Side-chain swaps in a minibinder for a Sphingomonas DUF2251 protein

The target is a DUF2251 domain-containing protein from Sphingomonas.

Target sequence: MPHHFAVIDIYESAIQSKGQFGVVFKRDDESAYFYLLDMHKPAGNAIIAALDVGPAISVRSDAPVRVRWSEVSSVAGLFVGDVLTAIFETHSDEPKGRFVMHEDFRLF

Starting binder sequence: MEKIYVKELSPKELEKFLKKYGFNAVVRKGENYVRLSLDDEKKGLEAAELIAETGKDAKLKSISIIPLGKFVLVIIKFRLHPIKQ

Folding the sequences together gives this model.
């Protein structure tokens, strides 16, 4: 269940079906971040990436945001108004967040 | 008491400062705010207290606690004030 504040302070989260990785999107009145966590790491060491998605969100500030895992690609996606906007790719030794490229739309 | 000015530290420098006190935080900054993210509720609240006590230019604005399976993601925001008026 999403946790909401009375203003625009919202979050979305999703855990990979395999259970190894999870993502959190968090937005408030002046910032928006997309986080990747390794659920198998000990507490205090689980956040492995954080991407500033504020620039991408600001142009569509009222659009619904969702986070989803690709069933086959091991990729987490941030969707703004149903448009894939940012991803975490987990199949490398150092997963990184990035904004989408034209070819990434195939991953979902 | 060790004094710091949060606005003068890069995110990496603030992460190193927090690490010295046992906190593994991801730090991000905007023009007039700093955001700390930790994956442990107790450590997150303790890190917030440390910055509130040592940060001469920082005032606690909010703490968000977001569940994610066995973890919580604790997101702490401070508003940064001008160092000189």
């Amino acid at each position: 269940m999403p946790h909401h504040f009375a203003v625009i302070d919202i979050y979305e989260s999703a855990i990979q079906s395999k259970g190894q990785f999870g993502v959190v999107f968090k937005r408030d009145d002046e910032s928006a971040y997309f986080y990747l966590l390794d659920m198998h790491k000990p507490a205090g060491n689980a956040i492995i990436a954080a991407l500033d998605v504020g620039p991408a969100i600001s142009v569509r500030s009222d659009a619904p945001v969702r986070v989803r895992w690709s069933e086959v690609s091991s990729v987490a996606g941030l969707f703004v108004g149903d448009v894939l906007t940012a991803i975490f790719e987990t199949h490398s030794d150092e997963p990184k967040g990035r904004f989408v490229m034209h070819e990434d739309f195939r991953l979902f | 008491m060790e004094k710091i000015y949060v606005k003068e530290l890069s995110p990496k420098e603030l992460e190193k400062f927090l690490k010295k006190y046992g906190f593994n935080a991801v730090v991000r900054k905007g023009e007039n705010y700093v955001r700390l993210s930790l994956d442990d509720e107790k450590k997150g609240l303790e890190a917030a207290e440390l910055i509130a006590e040592t940060g001469k230019d920082a005032k606690l604005k909010s703490i968000s606690i977001i569940p994610l399976g066995k973890f919580v993601l604790v997101i702490i925001k401070f508003r940064l004030h001008p160092i000189k008026q």

Every structure and change in binding described here is a computer prediction, not a laboratory measurement.

1. Q: What happens when the starting binder takes S to V at position 37 and L to F at position 38? A: The variant comes out ahead in the prediction and becomes the incumbent, the design to beat. On the binder's second strand, S37 hydrogen-bonds to target Y35. Valine gives up that bond but stays against the ring and also reaches target I47, so a nonpolar group plausibly suits this spot. Binder position 38 only grazes target I47 with either side chain, though the paired swaps share the credit.

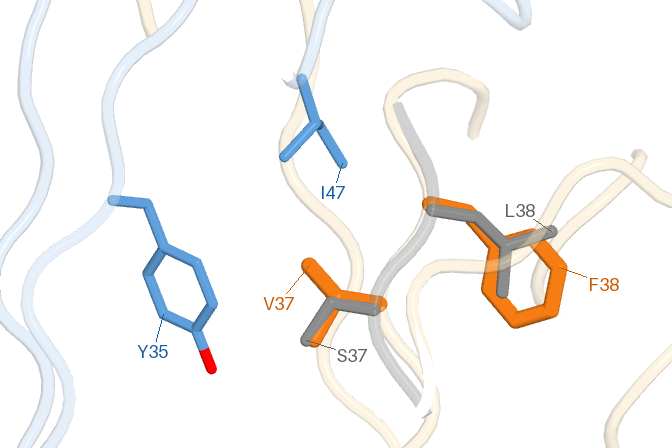
The swaps S to V at position 37 and L to F at position 38 near target Y35 and I47, with old side chains gray, new ones orange and target residues blue. Throughout, dashed lines are the polar contacts of just the one model drawn; only those that persist from model to model count as bonds in the text.

2. Q: How does the binder fare with S to T at position 64 and I to V at position 76? A: Computed binding holds level, and the incumbent stays. On the third strand, binder S64 hydrogen-bonds to target K26, whereas threonine simply rests against it, suggesting that the bond is dispensable. Binder position 76 has no lasting contact with the target in either form.

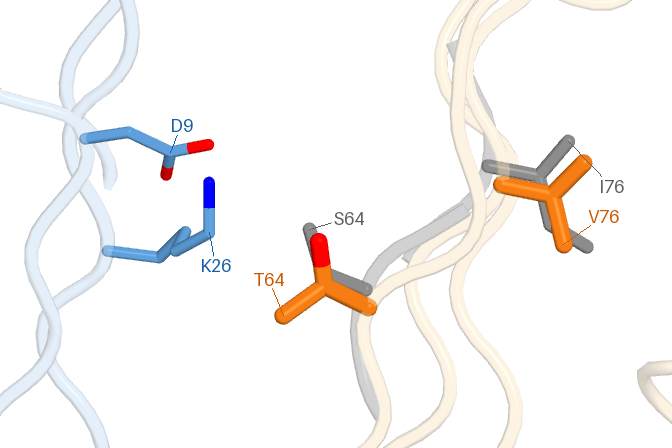
The swaps S to T at position 64 and I to V at position 76, with target D9 and K26.

3. Q: What about R to M at position 28 with E to K at position 53? A: The ranking is essentially unchanged, so neither is kept. On the binder's first strand, R28 lies against target Y33. Methionine removes the charge and extends the contact to target Y35, without evident benefit. Binder position 53, on a helix, does not engage the target with either charge.

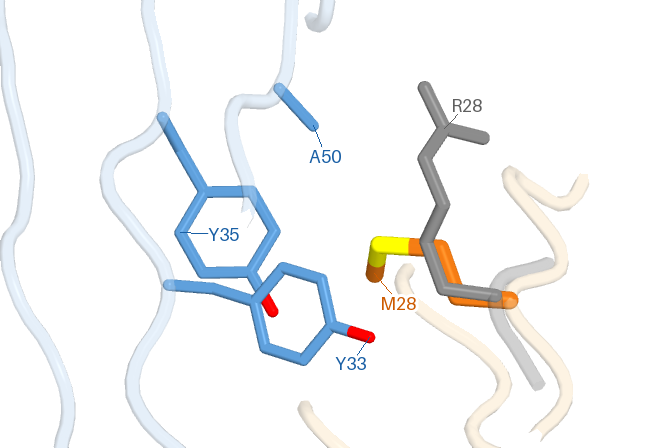
The swap R to M at position 28, with target Y33, Y35 and A50.

4. Q: And R to L at position 28, together with I to A at position 65? A: This is a predicted gain, and both swaps enter the incumbent. Where the binder's arginine touches only target Y33, leucine nestles against target Y33, Y35 and A50. A branched hydrocarbon is a reasonable match for aromatic rings and a methyl group. Binder position 65 makes no steady contact, but an indirect contribution cannot be excluded.

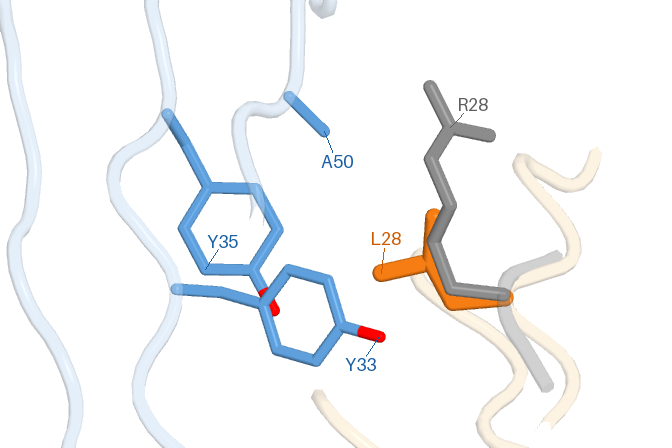
The swap R to L at position 28, with target Y33, Y35 and A50.

5. Q: What follows from L to V at position 28 and I to S at position 66? A: The variant is predicted to bind far more weakly and is dropped. The shorter binder V28 keeps target Y33 but loses Y35 and A50. On the third strand, binder I66 spans target Y11, V24 and K26, while small, polar serine retains only Y11. Both swaps thin out nonpolar contact, and this variant cannot say which matters more.

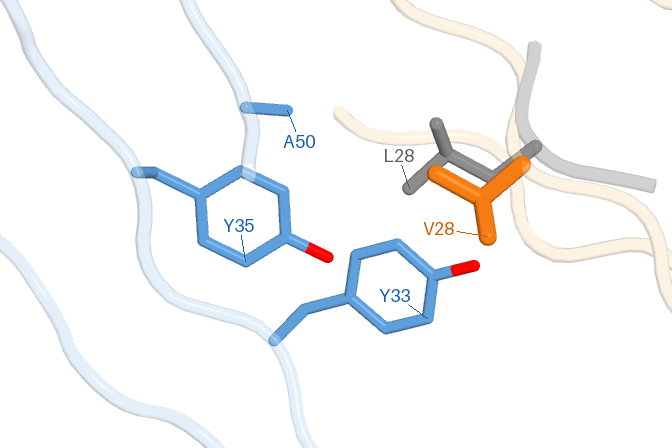
The swap L to V at position 28, with target Y33, Y35 and A50.

6. Q: Where do D to V at position 39 and K to R at position 77 leave the design? A: It ties in the prediction, and the incumbent stands. Binder D39, in a loop, hydrogen-bonds to the backbone of target G44, N45 and A46. Valine cannot do this and just leans on target A43 and I47. On the fourth strand, binder R77 preserves the lysine's salt bridges to target D28, D29 and E30. The contacts do not clearly explain why losing those hydrogen bonds goes unpunished.

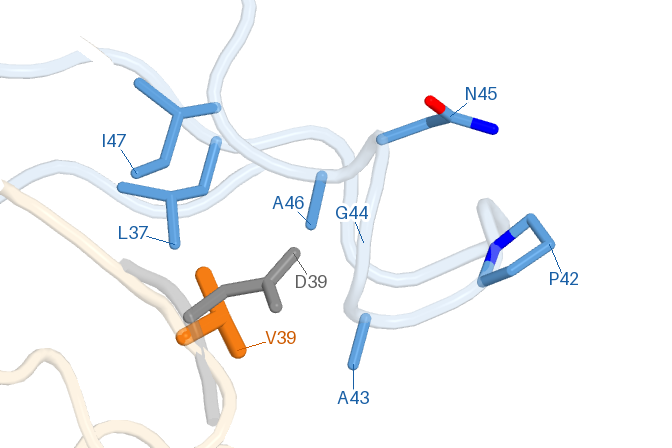
The swap D to V at position 39, with target L37 and the stretch from P42 to I47.

7. Q: What is the effect of N to S at position 24 plus D to M at position 39? A: Computed binding goes down, and the pair is discarded. Binder loop position 24 touches target G44 either way. Binder M39 trades the backbone hydrogen bonds for nonpolar contact that includes target L37, while binder K70 loses its bond to the backbone of target M39 and binder F71 loses target A43 and A46. Since valine is tolerated at 39, methionine's length may be disturbing its neighbors, though the swap at 24 could also contribute.

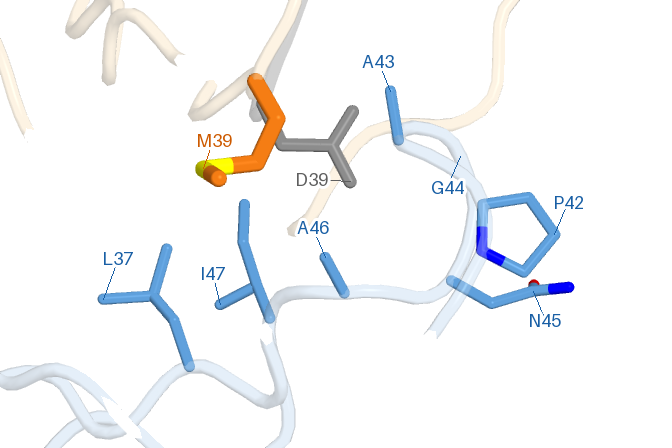
The swap D to M at position 39, with target L37 and the stretch from P42 to I47.

8. Q: How do V to L at position 37 and F to L at position 71 compare with the incumbent? A: They rank about equally and are not adopted. Binder L37 meets target Y35 and I47, as valine does. On the fourth strand, binder F71 covers target M39, P42, A43 and A46, while leucine holds only M39. The ring's wider reach appears optional, unless the larger residue at 37 compensates.

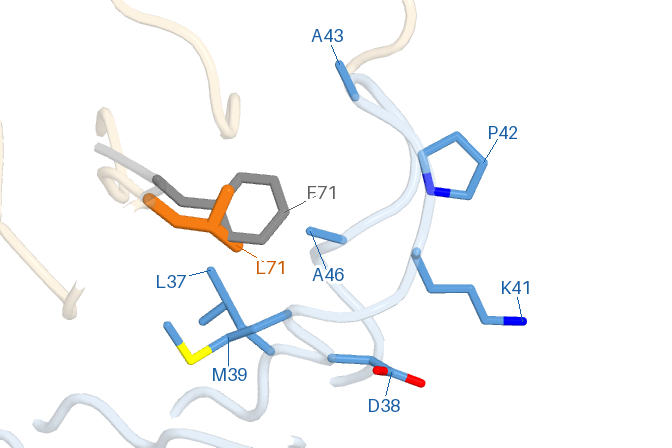
The swap F to L at position 71, with target L37, D38, M39, K41, P42, A43 and A46.

9. Q: Suppose the binder takes N to I at position 24 and P to Y at position 67? A: The result is a large predicted loss, so the incumbent remains. Binder N24 sits against target G44, which isoleucine scarcely reaches. Binder P67 brushes target Y11 and S13, and tyrosine brushes only S13. Such small contact changes hardly account for the drop; replacing proline's rigid ring might alter the binder's own shape.

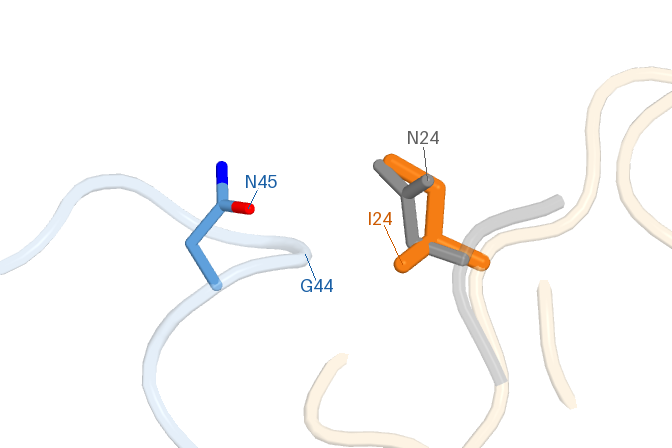
The swap N to I at position 24, with target G44 and N45.

10. Q: What comes of L to Y at position 28 and D to S at position 39? A: The variant ranks far worse and is set aside. Binder Y28 meets the same target Y33, Y35 and A50 as leucine. Binder S39 hydrogen-bonds to the backbone of target A43 and A46, giving up aspartate's bonds to G44 and N45. Valine makes none of these bonds and is tolerated, so their loss is an incomplete explanation. Tyrosine's bulk may fit poorly, but neither swap is isolated.

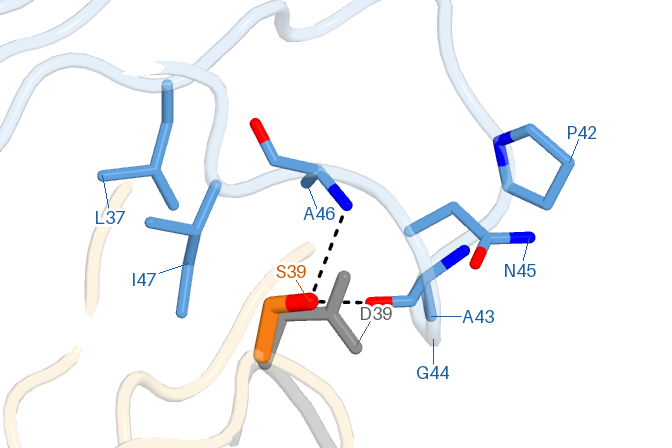
The swap D to S at position 39, with target L37 and the stretch from P42 to I47.

11. Q: What does N to D at position 24 do alongside K to R at position 77? A: Predicted binding shows no real change, and neither swap is kept. Binder D24, similar in shape to asparagine, stays against target G44. Binder R77 again pairs with target D28, D29 and E30, suggesting that either positive side chain serves this acidic patch.

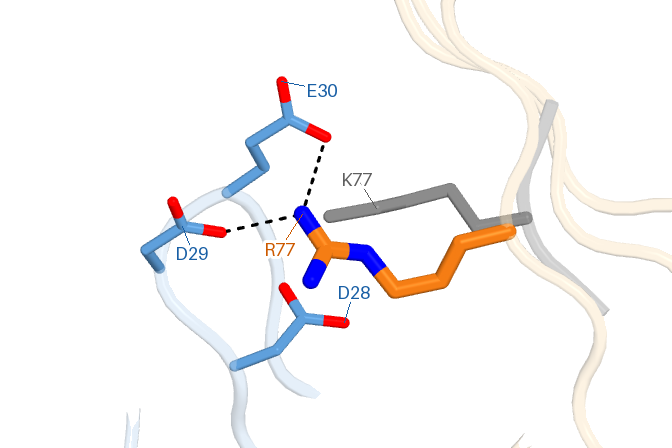
The swap K to R at position 77, with target D28, D29 and E30.

12. Q: How does the design respond to V to S at position 37 and K to N at position 70? A: It comes out behind in the prediction, and the incumbent holds. Binder S37 regains its hydrogen bond to target Y35 but loses I47. In a binder loop, N70 gives up the lysine's bond to the backbone of target M39. Together with variants 1 and 8, this suggests a preference for a nonpolar residue at 37, although the swap at 70 may share the blame.

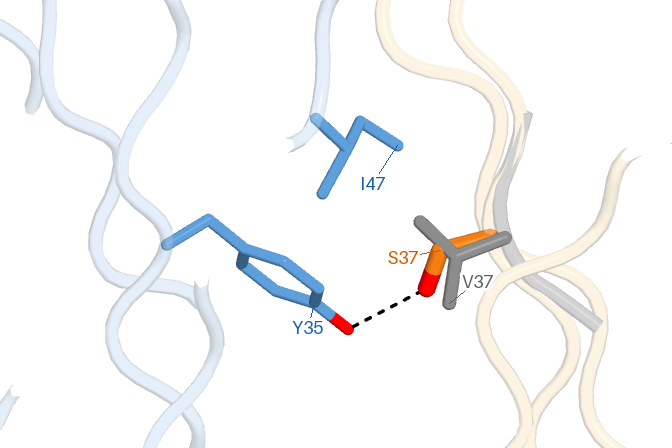
The swap V to S at position 37, with target Y35 and I47.

13. Q: What about L to V at position 28 combined with R to F at position 35? A: The prediction is a draw, leaving the incumbent in place. Binder V28 again keeps only target Y33. On the second strand, binder R35 forms salt bridges with target D28 and E30 and a hydrogen bond with S31; phenylalanine merely lies against target S31 and Y33. Those salt bridges seem expendable. Valine at 28 is also tolerable here, which points toward position 66 as the larger cost in variant 5.

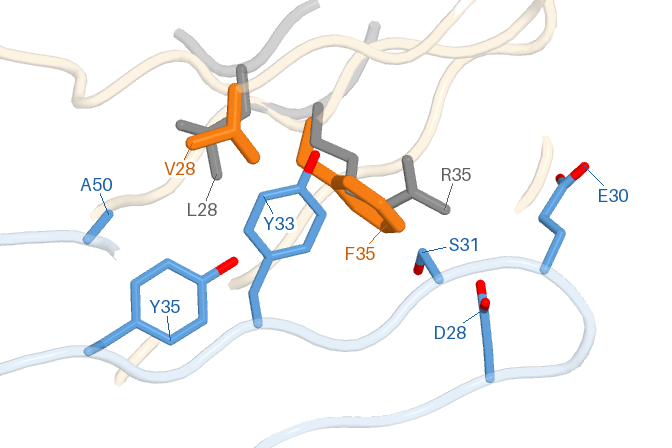
The swaps R to F at position 35 and L to V at position 28, with target D28, E30, S31, Y33, Y35 and A50.

14. Q: And if L to V at position 28 is paired with I to F at position 66? A: Computed binding falls sharply, and the variant is rejected. Binder V28 loses target Y35 and A50 as before. Binder F66 touches target Y11 and K26 but, like serine, misses V24. Given variant 13, position 66 is the likelier cause: isoleucine seems to fit where neither a small polar group nor a flat ring does.

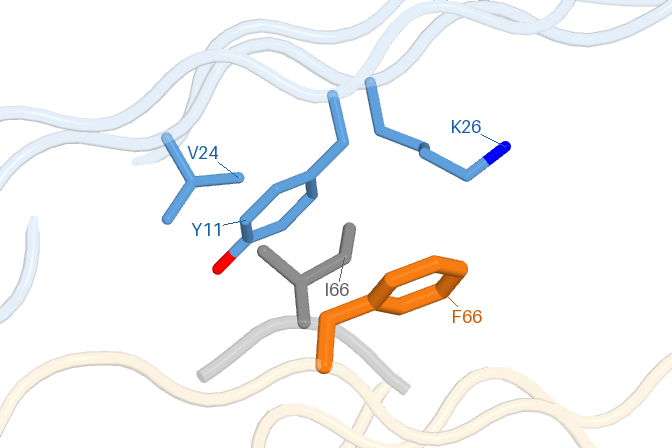
The swap I to F at position 66, with target Y11, V24 and K26.

15. Q: What results from L to M at position 28 and Y to F at position 33? A: This variant is predicted to bind more weakly and is not retained. Binder M28 keeps target Y33 and A50 but loses Y35. On the second strand, the binder's own Y33 rests against target E30 and hydrogen-bonds to it. Phenylalanine lacks the hydroxyl and only skims target E30, S31 and Y33. The hydroxyl may anchor the ring, though methionine could also be responsible.

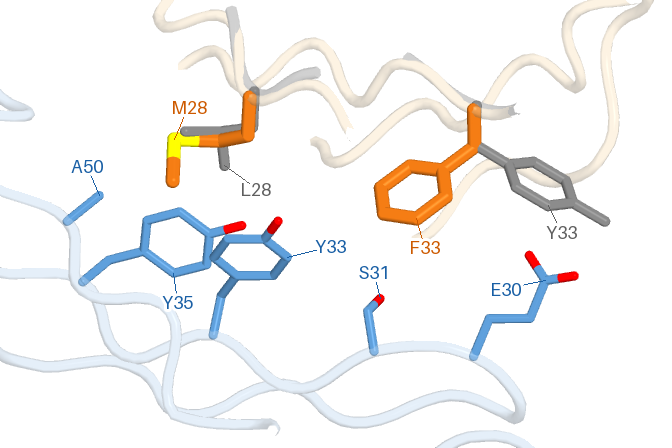
The swaps L to M at position 28 and Y to F at position 33, with target E30, S31, Y33, Y35 and A50.

16. Q: Where does the binder land with R to N at position 35 and V to T at position 74? A: It ranks better and takes over as the incumbent. Binder N35 keeps the hydrogen bond to target S31 while shedding the salt bridges to D28 and E30. Binder Y33 now touches target S31 and hydrogen-bonds to target Y33, and binder K77 exchanges its link to target D29 for a bond to S31. A shorter polar residue may let these neighbors settle, but binder Y33 makes the same new contacts in variants that do not improve. Binder T74 has no steady target contact, like the valine it replaces, yet may still help.

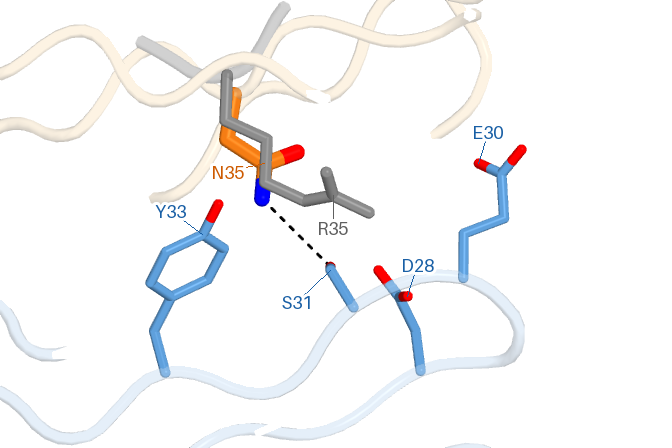
The swap R to N at position 35, with target D28, E30, S31 and Y33.

17. Q: What happens with L to Q at position 28 and F to L at position 38? A: Computed binding stays about level, and the incumbent is unchanged. Binder Q28 loses target A50 but remains against target Y33 and Y35, adding a hydrogen bond to Y35. Position 28 therefore seems able to take a neutral polar group. Binder L38 barely reaches target I47, much like phenylalanine.

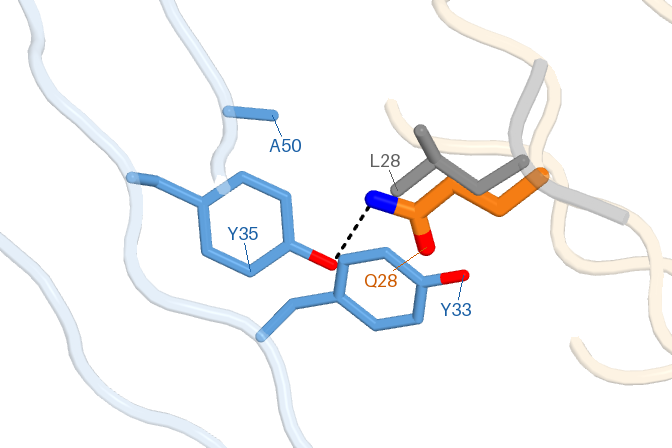
The swap L to Q at position 28, with target Y33, Y35 and A50.

18. Q: What is the outcome of L to D at position 28 and Y to K at position 33? A: It is a predicted loss, and both swaps are dropped. Binder D28 hydrogen-bonds to target Y33 but loses Y35 and A50. Binder K33 bonds to the backbone of target E30, forming no salt bridge and giving up tyrosine's contacts with target S31 and Y33. Charged groups may be poor substitutes at these positions, though their effects cannot be separated.

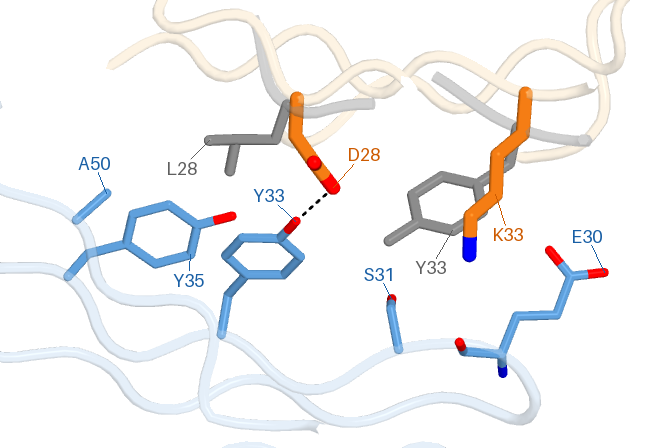
The swaps L to D at position 28 and Y to K at position 33, with target E30, S31, Y33, Y35 and A50.

The best design overall is variant 16, which ranks far better than the start and has a confidently predicted interface. It carries the swaps from variants 1, 4 and 16, giving binder L28, N35, V37, F38, A65 and T74.

Final binder sequence: MEKIYVKELSPKELEKFLKKYGFNAVVLKGENYVNLVFDDEKKGLEAAELIAETGKDAKLKSISAIPLGKFVLTIIKFRLHPIKQ

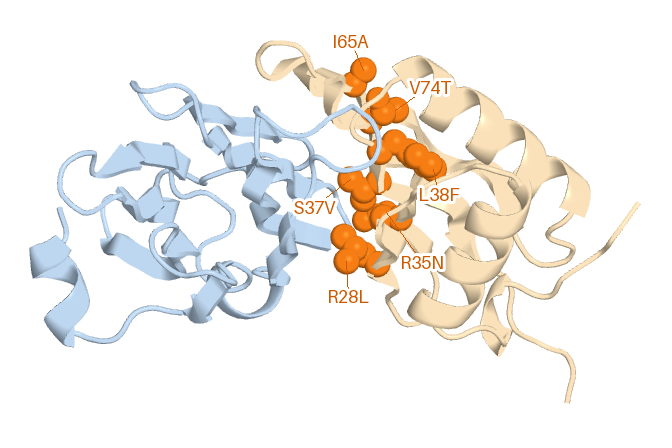
The whole final complex, with the target pale blue, the binder pale orange and side chains that differ from the start as orange spheres.

What this target wants is inferred from paired swaps, so it remains provisional. The predictions favor aliphatic side chains across its strands: binder I66 against target Y11, V24 and K26, valine or leucine at binder 37 against target Y35 and I47, and leucine or glutamine at binder 28 against target Y33 and Y35. Binder V26, L68, L73 and I75 complete this nonpolar surface but are never varied.

Around the target's D28 to S31, the predictions favor binder Y33, a short polar N35 and a positive residue at 77, with binder K61 and R79 supplying further salt bridges. At the target's loop from A43 to I47, aspartate or valine serves at binder 39, and asparagine or aspartate at binder 24.

The predictions most strongly disfavor variants with serine or phenylalanine at binder 66, I24 with Y67, or Y28 with S39. They also count against serine at binder 37, methionine at 39 and replacing binder Y33, each seen alongside another change. Overall, they appear to favor side chains of fitting size and shape over simply adding hydrogen bonds or salt bridges.